# Design review of a nanobody against a Theionarchaea winged helix-turn-helix regulator

The starting design is a 123-residue nanobody (VHH) with no reliably predicted placement on its target, a winged helix-turn-helix transcriptional regulator from unclassified Theionarchaea. All structures here are computed, as are the outcomes judged from their interfaces; nothing is measured.

Target sequence, possibly one domain of the protein: MKNLFLNEKKALVMMNLLSGADYIRHIAESSNTMYPHALQTLKLLEKKGYVNSAKEGRIRMYQLTEEGEKVASLIQELWELTQNQEVK

Starting design: QVQLVESGGGLVQAGGSLRLSCAASESISSFRTVGWFRQAPGPEREFVATIYSGSGNTYYRNSVKGRFTISRDNAKNTVYLQMNNMKPEDTAVYYCAAWRNPSRSTSGAILYWGQGTQVTVSS

Residues are numbered sequentially along each chain, not by an antibody scheme. All mutations are in the binder, and each candidate is built from and compared with the parent, the best design up to that point.

1. With p.Trp99Arg and p.Ser107Glu, both in CDR3, predicted affinity decreases. An aromatic ring gives way to a positive charge, and a small polar residue to a negative one. Neither candidate nor parent settles on the target, so contacts cannot explain the difference. The starting design remains the parent.

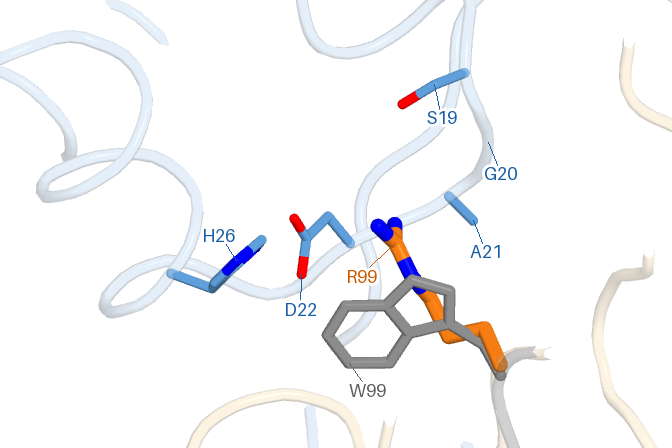
The p.Trp99Arg site near target Ser19, Gly20 and Ala21, with the old binder laid onto the new pose, the old side chain gray, the new one orange and target residues blue. Dashes in these pictures mark polar contacts in a single prediction; only those that persist from model to model count as bonds in the text.

2. Pairing p.Tyr59Phe in CDR2 with p.Trp99Val in CDR3 gives a candidate predicted to bind worse. One mutation removes a hydroxyl, and the other trades a large ring for a small branched side chain. There is still no dependable interface to interpret, and both are dropped.

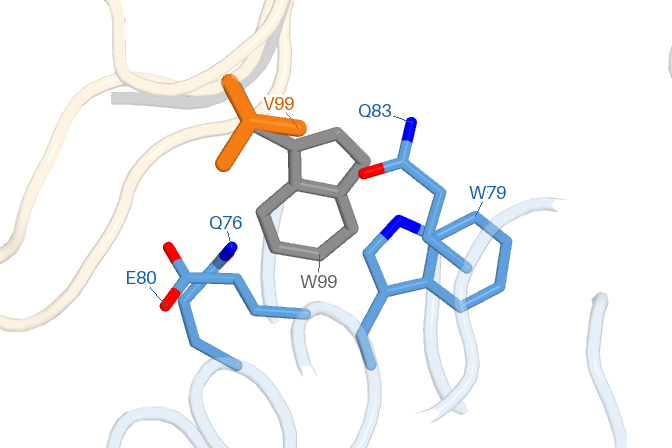
The p.Trp99Val site near target Gln76, Trp79 and Glu80, with the old binder laid onto the new pose.

3. CDR3 takes p.Ser103Asp and p.Ile110Phe, and predicted affinity increases. The nanobody now has a well-defined position, with its Phe110 resting against target Ala21 and the strand residues Ala54, Met61 and Gln63. A phenyl ring plausibly suits this largely nonpolar patch. Binder Asp103 makes no consistent contact with the target, but it could influence the loop, so the gain belongs to the pair. This candidate becomes the parent.

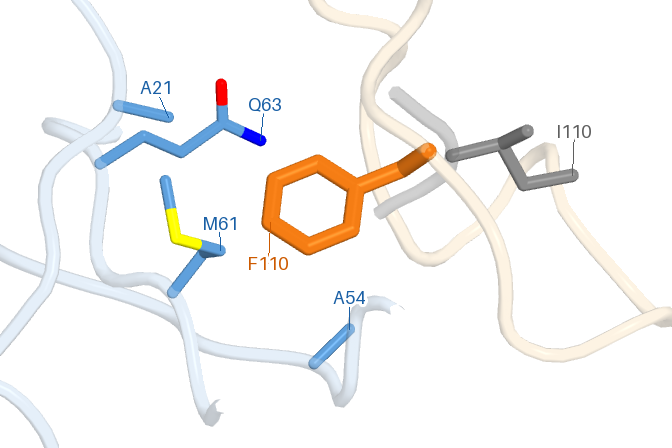
The p.Ile110Phe site with target Ala21, Ala54, Met61 and Gln63.

4. The CDR2 mutations p.Tyr52Met and p.Tyr59Met decrease predicted affinity sharply. In the parent, both tyrosines lie against target Leu18 and Glu69. Binder Tyr52 hydrogen-bonds to the backbone of target Leu17 and Leu18, and binder Tyr59 to target Glu69. Methionine offers neither a flat ring nor a hydroxyl, which may be why the candidate has no clear placement. The parent stands.

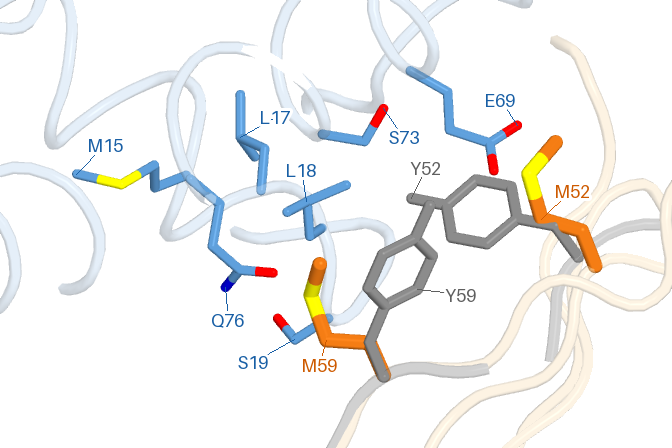
The p.Tyr52Met and p.Tyr59Met sites, overlaid on the parent's pose, with target Leu17, Leu18 and Glu69.

5. A candidate carrying p.Asn57Tyr in CDR2 and p.Leu111Pro in CDR3 is predicted to bind far worse. The parent's Asn57 hydrogen-bonds to target Glu69, while its Leu111 touches target Glu56 and Met61 and bonds to Glu56 through its own backbone. Tyrosine may be too long for the first role, and proline may distort the backbone needed for the second. The pose becomes uncertain, and neither mutation is kept.

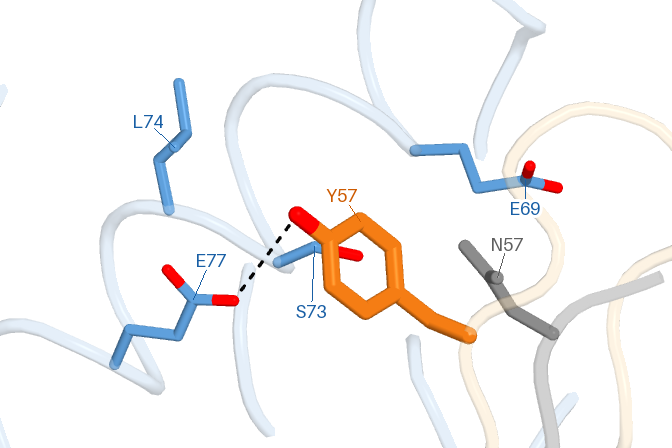
The p.Asn57Tyr site with target Glu69, Ser73, Leu74 and Glu77.

6. When p.Tyr52Gly in CDR2 accompanies p.Ala109Pro in CDR3, predicted affinity decreases greatly. Glycine removes the whole side chain that meets target Leu17, Leu18 and Glu69. Binder Ala109 only grazes target Glu56, though proline there could reshape the loop. Either could account for the loss of a defined pose, and the parent is unchanged.

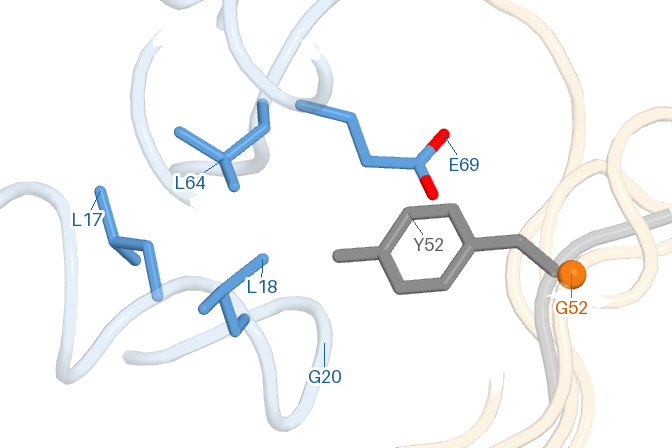
The p.Tyr52Gly site, overlaid on the parent's pose, with target Leu17, Leu18 and Glu69.

7. Introducing p.Tyr59Glu in CDR2 and p.Gly108Arg in CDR3 brings a large decrease in predicted affinity. A tyrosine that covers target Leu18 and bonds to target Glu69 becomes an acid, which would probably repel that glutamate. Binder Gly108 has no regular target partner, so its part is unclear. The candidate cannot be placed reliably and is set aside.

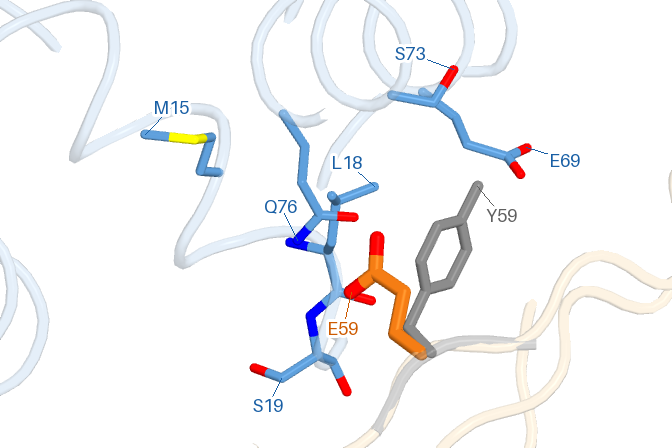
The p.Tyr59Glu site, overlaid on the parent's pose, with target Leu18, Glu69 and Ser73.

8. With p.Ser55Thr in CDR2 and p.Gly108Ile in CDR3, the nanobody is predicted to bind much worse. The parent's Ser55 hydrogen-bonds to target Glu69, and its Gly108 has no lasting contact. Threonine retains a hydroxyl, so the contacts alone do not explain why the pose is lost. Branching close to the backbone may strain either loop. Neither mutation goes forward.

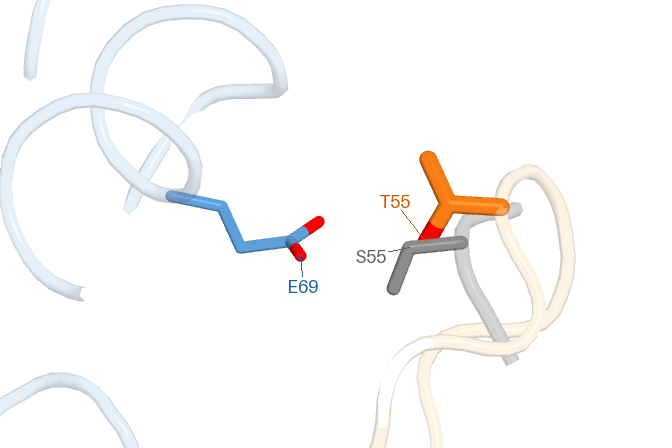
The p.Ser55Thr site with target Glu69.

9. CDR2 receives p.Tyr52Arg and p.Ser55Asp, and predicted affinity decreases steeply. Arginine replaces the ring lying on target Leu18, while aspartate puts a negative charge where serine bonds to target Glu69. Lost packing and charge repulsion are both plausible causes, although no trustworthy pose remains to show either. The parent is retained.

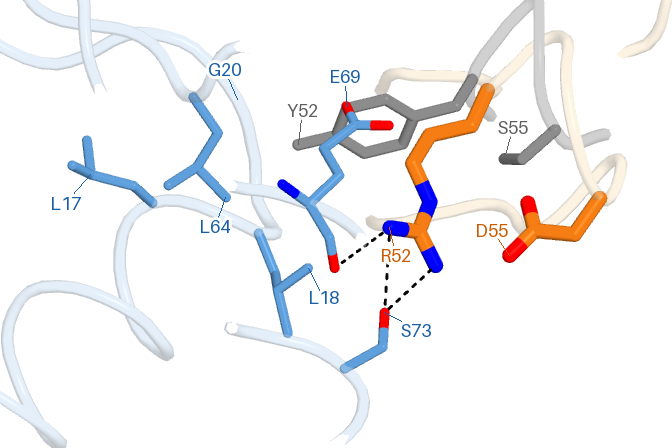
The p.Tyr52Arg and p.Ser55Asp sites with target Leu17, Leu18 and Glu69.

10. The CDR3 pair p.Trp99Arg and p.Gly108Asp yields a candidate predicted to bind far worse. The parent's Trp99 lies over target Gly20 and Ala21, a small, uncharged stretch of loop that probably suits a broad ring better than arginine. Replacing binder Gly108 removes no persistent contact but may cost flexibility. The candidate's placement is unresolved, and it is dropped.

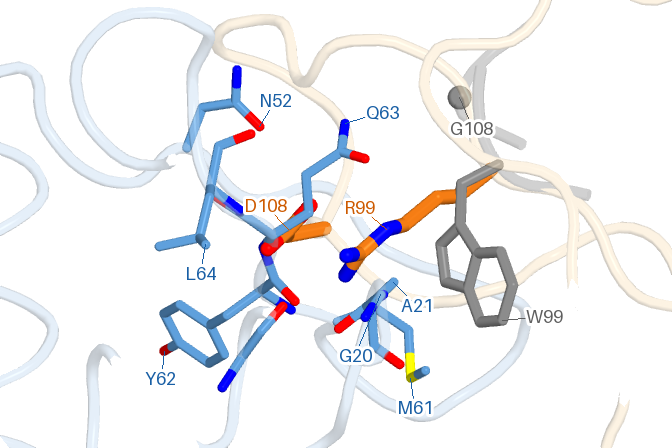
The p.Trp99Arg and p.Gly108Asp sites, overlaid on the parent's pose, with target Gly20, Ala21, Met61 and Gln63.

11. With p.Pro102Tyr in CDR3, predicted affinity increases. Proline reaches only target Asn52 and Ala54. Tyrosine keeps those contacts, extends across target Ala21, Ser53, Met61 and Gln63, and hydrogen-bonds to Gln63 through its backbone. The gain belongs to this mutation, probably because a wider side chain covers the strands and the backbone is freed from proline's ring. In CDR1, binder Thr33 now meets target Gly20, and binder Arg32 gains target Gln63 while losing Glu66. This is the new parent.

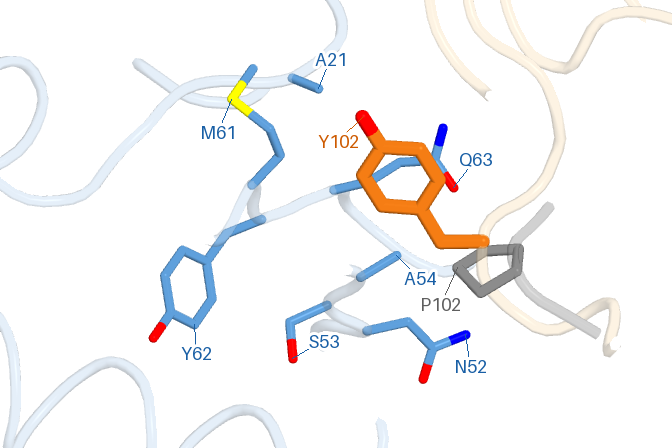
The p.Pro102Tyr site with target Ala21, Asn52, Ala54, Met61 and Gln63.

12. Combining p.Tyr52His in CDR2 with p.Tyr102Trp in CDR3 decreases predicted affinity greatly. Both positions stay aromatic, yet no convincing pose results. Histidine may be too short to reach the backbone of target Leu17 and Leu18, and tryptophan may fit poorly against the strands around target Ala54 and Met61. Both tyrosines are kept.

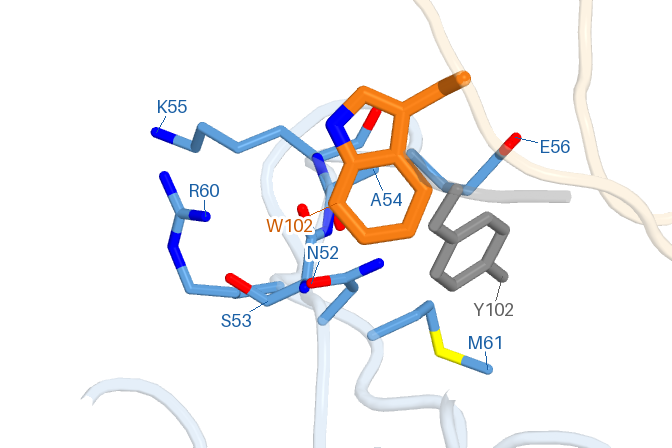
The p.Tyr102Trp site, overlaid on the parent's pose, with target Asn52, Ala54, Glu56 and Met61.

13. After p.Thr50Gly and p.Tyr52Ile in CDR2, the design is predicted to bind much worse. Glycine removes the side chain touching target Ser19. Isoleucine is hydrophobic but cannot reproduce tyrosine's hydrogen bonds to the backbone of target Leu17 and Leu18. Weakening these neighbouring contacts together may explain why the binder finds no settled position. The parent stays.

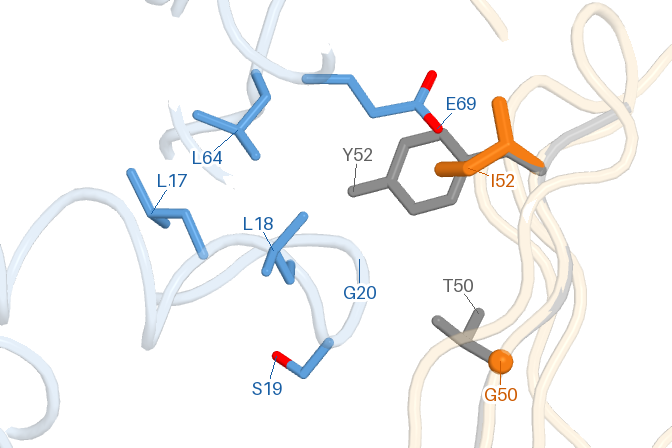
The p.Thr50Gly and p.Tyr52Ile sites, overlaid on the parent's pose, with target Leu17, Leu18 and Ser19.

14. For p.Tyr59Ile in CDR2 with p.Phe110Tyr in CDR3, predicted affinity decreases sharply. The parent's Tyr59 spans target Leu18, Glu69 and Ser73, with a hydrogen bond to Glu69 that isoleucine's side chain cannot make. Its Phe110 now sits against target Ala54 and Glu56 and bonds to Glu56 through its backbone, which tyrosine could also do. Without a reliable pose, the added hydroxyl's effect is unknown. Both mutations are discarded.

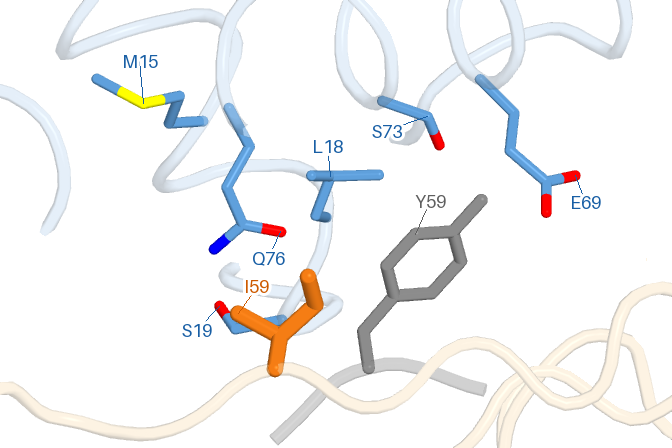
The p.Tyr59Ile site with target Leu18, Glu69 and Ser73.

15. A candidate carrying p.Thr33Ile in CDR1 and p.Ser53Thr in CDR2 is predicted to bind better. Binder Ile33 keeps threonine's contact with target Gly20 and also reaches target Gln63, plausibly through its larger nonpolar surface. Binder position 53 has no consistent target contact before or after, but nearby Thr50 gains a hydrogen bond to the backbone of target Leu18. Added packing and a small CDR2 adjustment could both contribute. The pair is carried forward in the new parent.

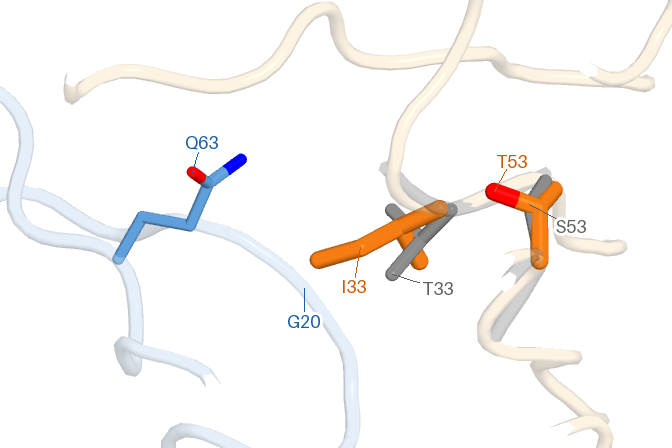
The p.Thr33Ile and p.Ser53Thr sites with target Gly20 and Gln63.

16. Together, p.Arg32Val in CDR1 and p.Tyr52Phe in CDR2 produce a large decrease in predicted affinity. The parent's Arg32 runs along target Gln63, Thr65 and Glu66 and hydrogen-bonds to the backbone of Leu64 and Thr65. Valine lacks that reach and polarity, and phenylalanine lacks the hydroxyl for bonding to target Leu17 and Leu18. Losing both sets of bonds may be what leaves the pose undefined. The parent stands.

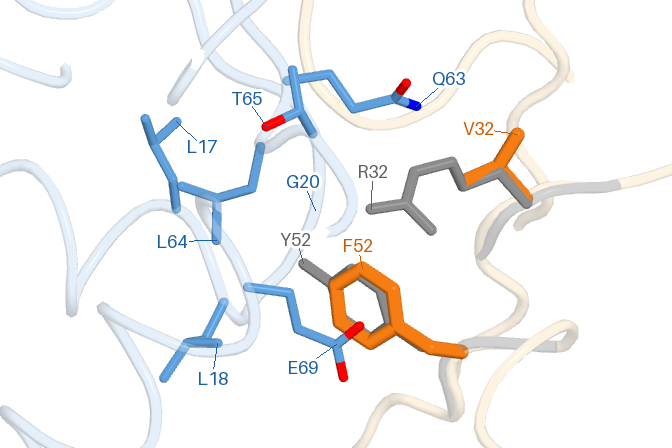
The p.Arg32Val and p.Tyr52Phe sites, overlaid on the parent's pose, with target Leu17, Leu18, Leu64 and Thr65.

17. With p.Arg32His in CDR1 and p.Tyr59Gly in CDR2, the nanobody is predicted to bind far worse. Histidine probably cannot match arginine's reach to the backbone of target Leu64 and Thr65, and glycine leaves no side chain to meet target Leu18, Glu69 and Ser73. No dependable placement emerges, and neither mutation is adopted.

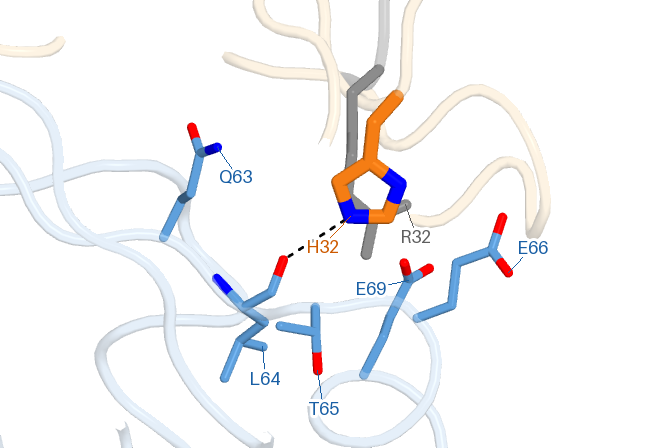
The p.Arg32His site with target Gln63, Leu64, Thr65 and Glu66.

18. CDR2 takes p.Tyr52Trp and p.Tyr59His, and predicted affinity decreases. The pose remains well defined. Binder Trp52 keeps the packing on target Leu18 and Glu69 and adds Leu64; its hydrogen bond to the Leu18 backbone survives, but the one to Leu17 does not. Binder His59 still touches target Leu18 but gives up Glu69 and Ser73, bonding to Gln76 instead. Elsewhere, binder Arg32 trades a bond to the target Thr65 backbone for one to Gln63, and binder Tyr102 loses contact with target Tyr62. These hydrogen-bonding rings appear to replace the tyrosines only partly, and the parent is retained.

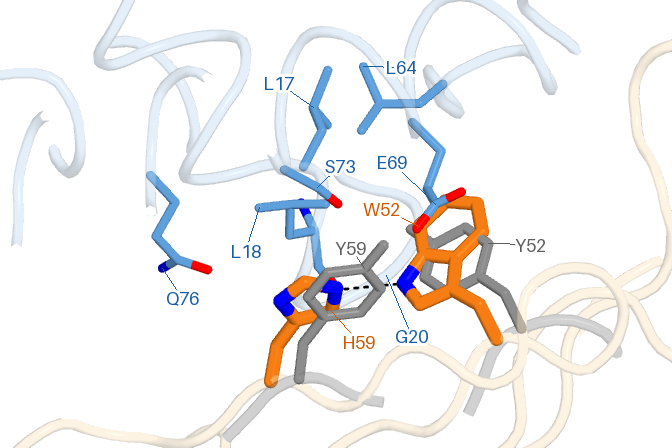
The p.Tyr52Trp and p.Tyr59His sites with target Leu18, Leu64, Glu69 and Gln76.

19. The CDR2 mutations p.Thr50Asp and p.Ser55Arg decrease predicted affinity greatly. The parent's Thr50 touches target Ser19 and bonds to the backbone of target Leu18, probably as a donor, a role charged aspartate cannot fill. Arginine could in principle pair with target Glu69, but may be too bulky where serine bonds to it. The candidate has no clear pose and is dropped.

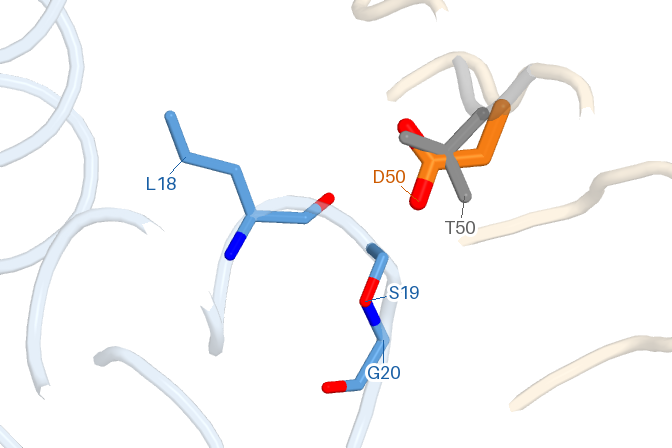
The p.Thr50Asp site, overlaid on the parent's pose, with target Leu18, Ser19 and Gly20.

The best design overall is candidate 15, which carries p.Thr33Ile, p.Ser53Thr, p.Pro102Tyr, p.Ser103Asp and p.Ile110Phe. It has a confidently modelled interface and is predicted to bind far better than the starting design.

Final design: QVQLVESGGGLVQAGGSLRLSCAASESISSFRIVGWFRQAPGPEREFVATIYTGSGNTYYRNSVKGRFTISRDNAKNTVYLQMNNMKPEDTAVYYCAAWRNYDRSTSGAFLYWGQGTQVTVSS

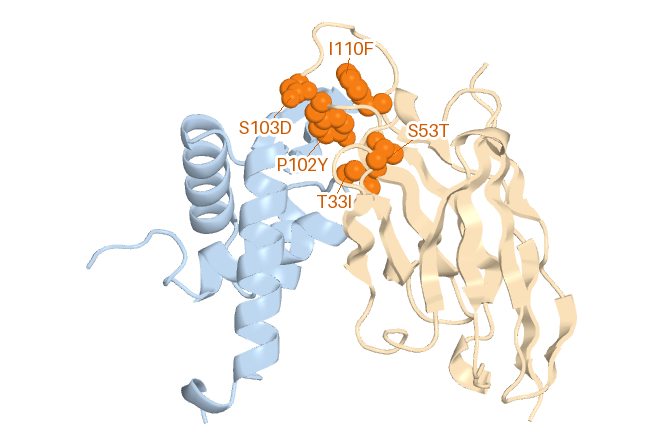
The whole final complex, with the target pale blue, the binder pale orange and side chains that differ from the start as orange spheres.

On the target's strands and the adjacent Gly20–Ala21 loop, the predictions favor aromatic and nonpolar side chains supported by backbone hydrogen bonds. Binder Tyr102 covers the strands and is the only substitution shown to help on its own. Binder Phe110 rests on target Ala54, binder Trp99 covers the loop, and binder Ile33 spans target Gly20 and Gln63. The binder's backbone bonds to target Gln63 at Arg100 and Tyr102, and to target Glu56 at Phe110 and Leu111.

Around the helices, the predictions favor hydrogen-bond donors of suitable length. Binder Thr50 and Tyr52 engage the target backbone around Leu18, and the long binder Arg32 reaches that of Leu64 and Thr65. Target Glu69 is met by binder Tyr59 and the small, polar Ser55 and Asn57. In the binder framework, Phe47 touches target Ser19 and Lys65 forms a salt bridge with target Glu80, though neither position is varied.

The predictions disfavor candidates that replace binder Tyr52 or Tyr59, even with other aromatics, shorten Arg32, remove the Trp99 ring, or put charges at positions 50 or 55. The same holds for those that replace binder Gly108 or add proline at 109 or 111. Each of these cautions comes from paired mutations, so the cost of any single one remains an inference.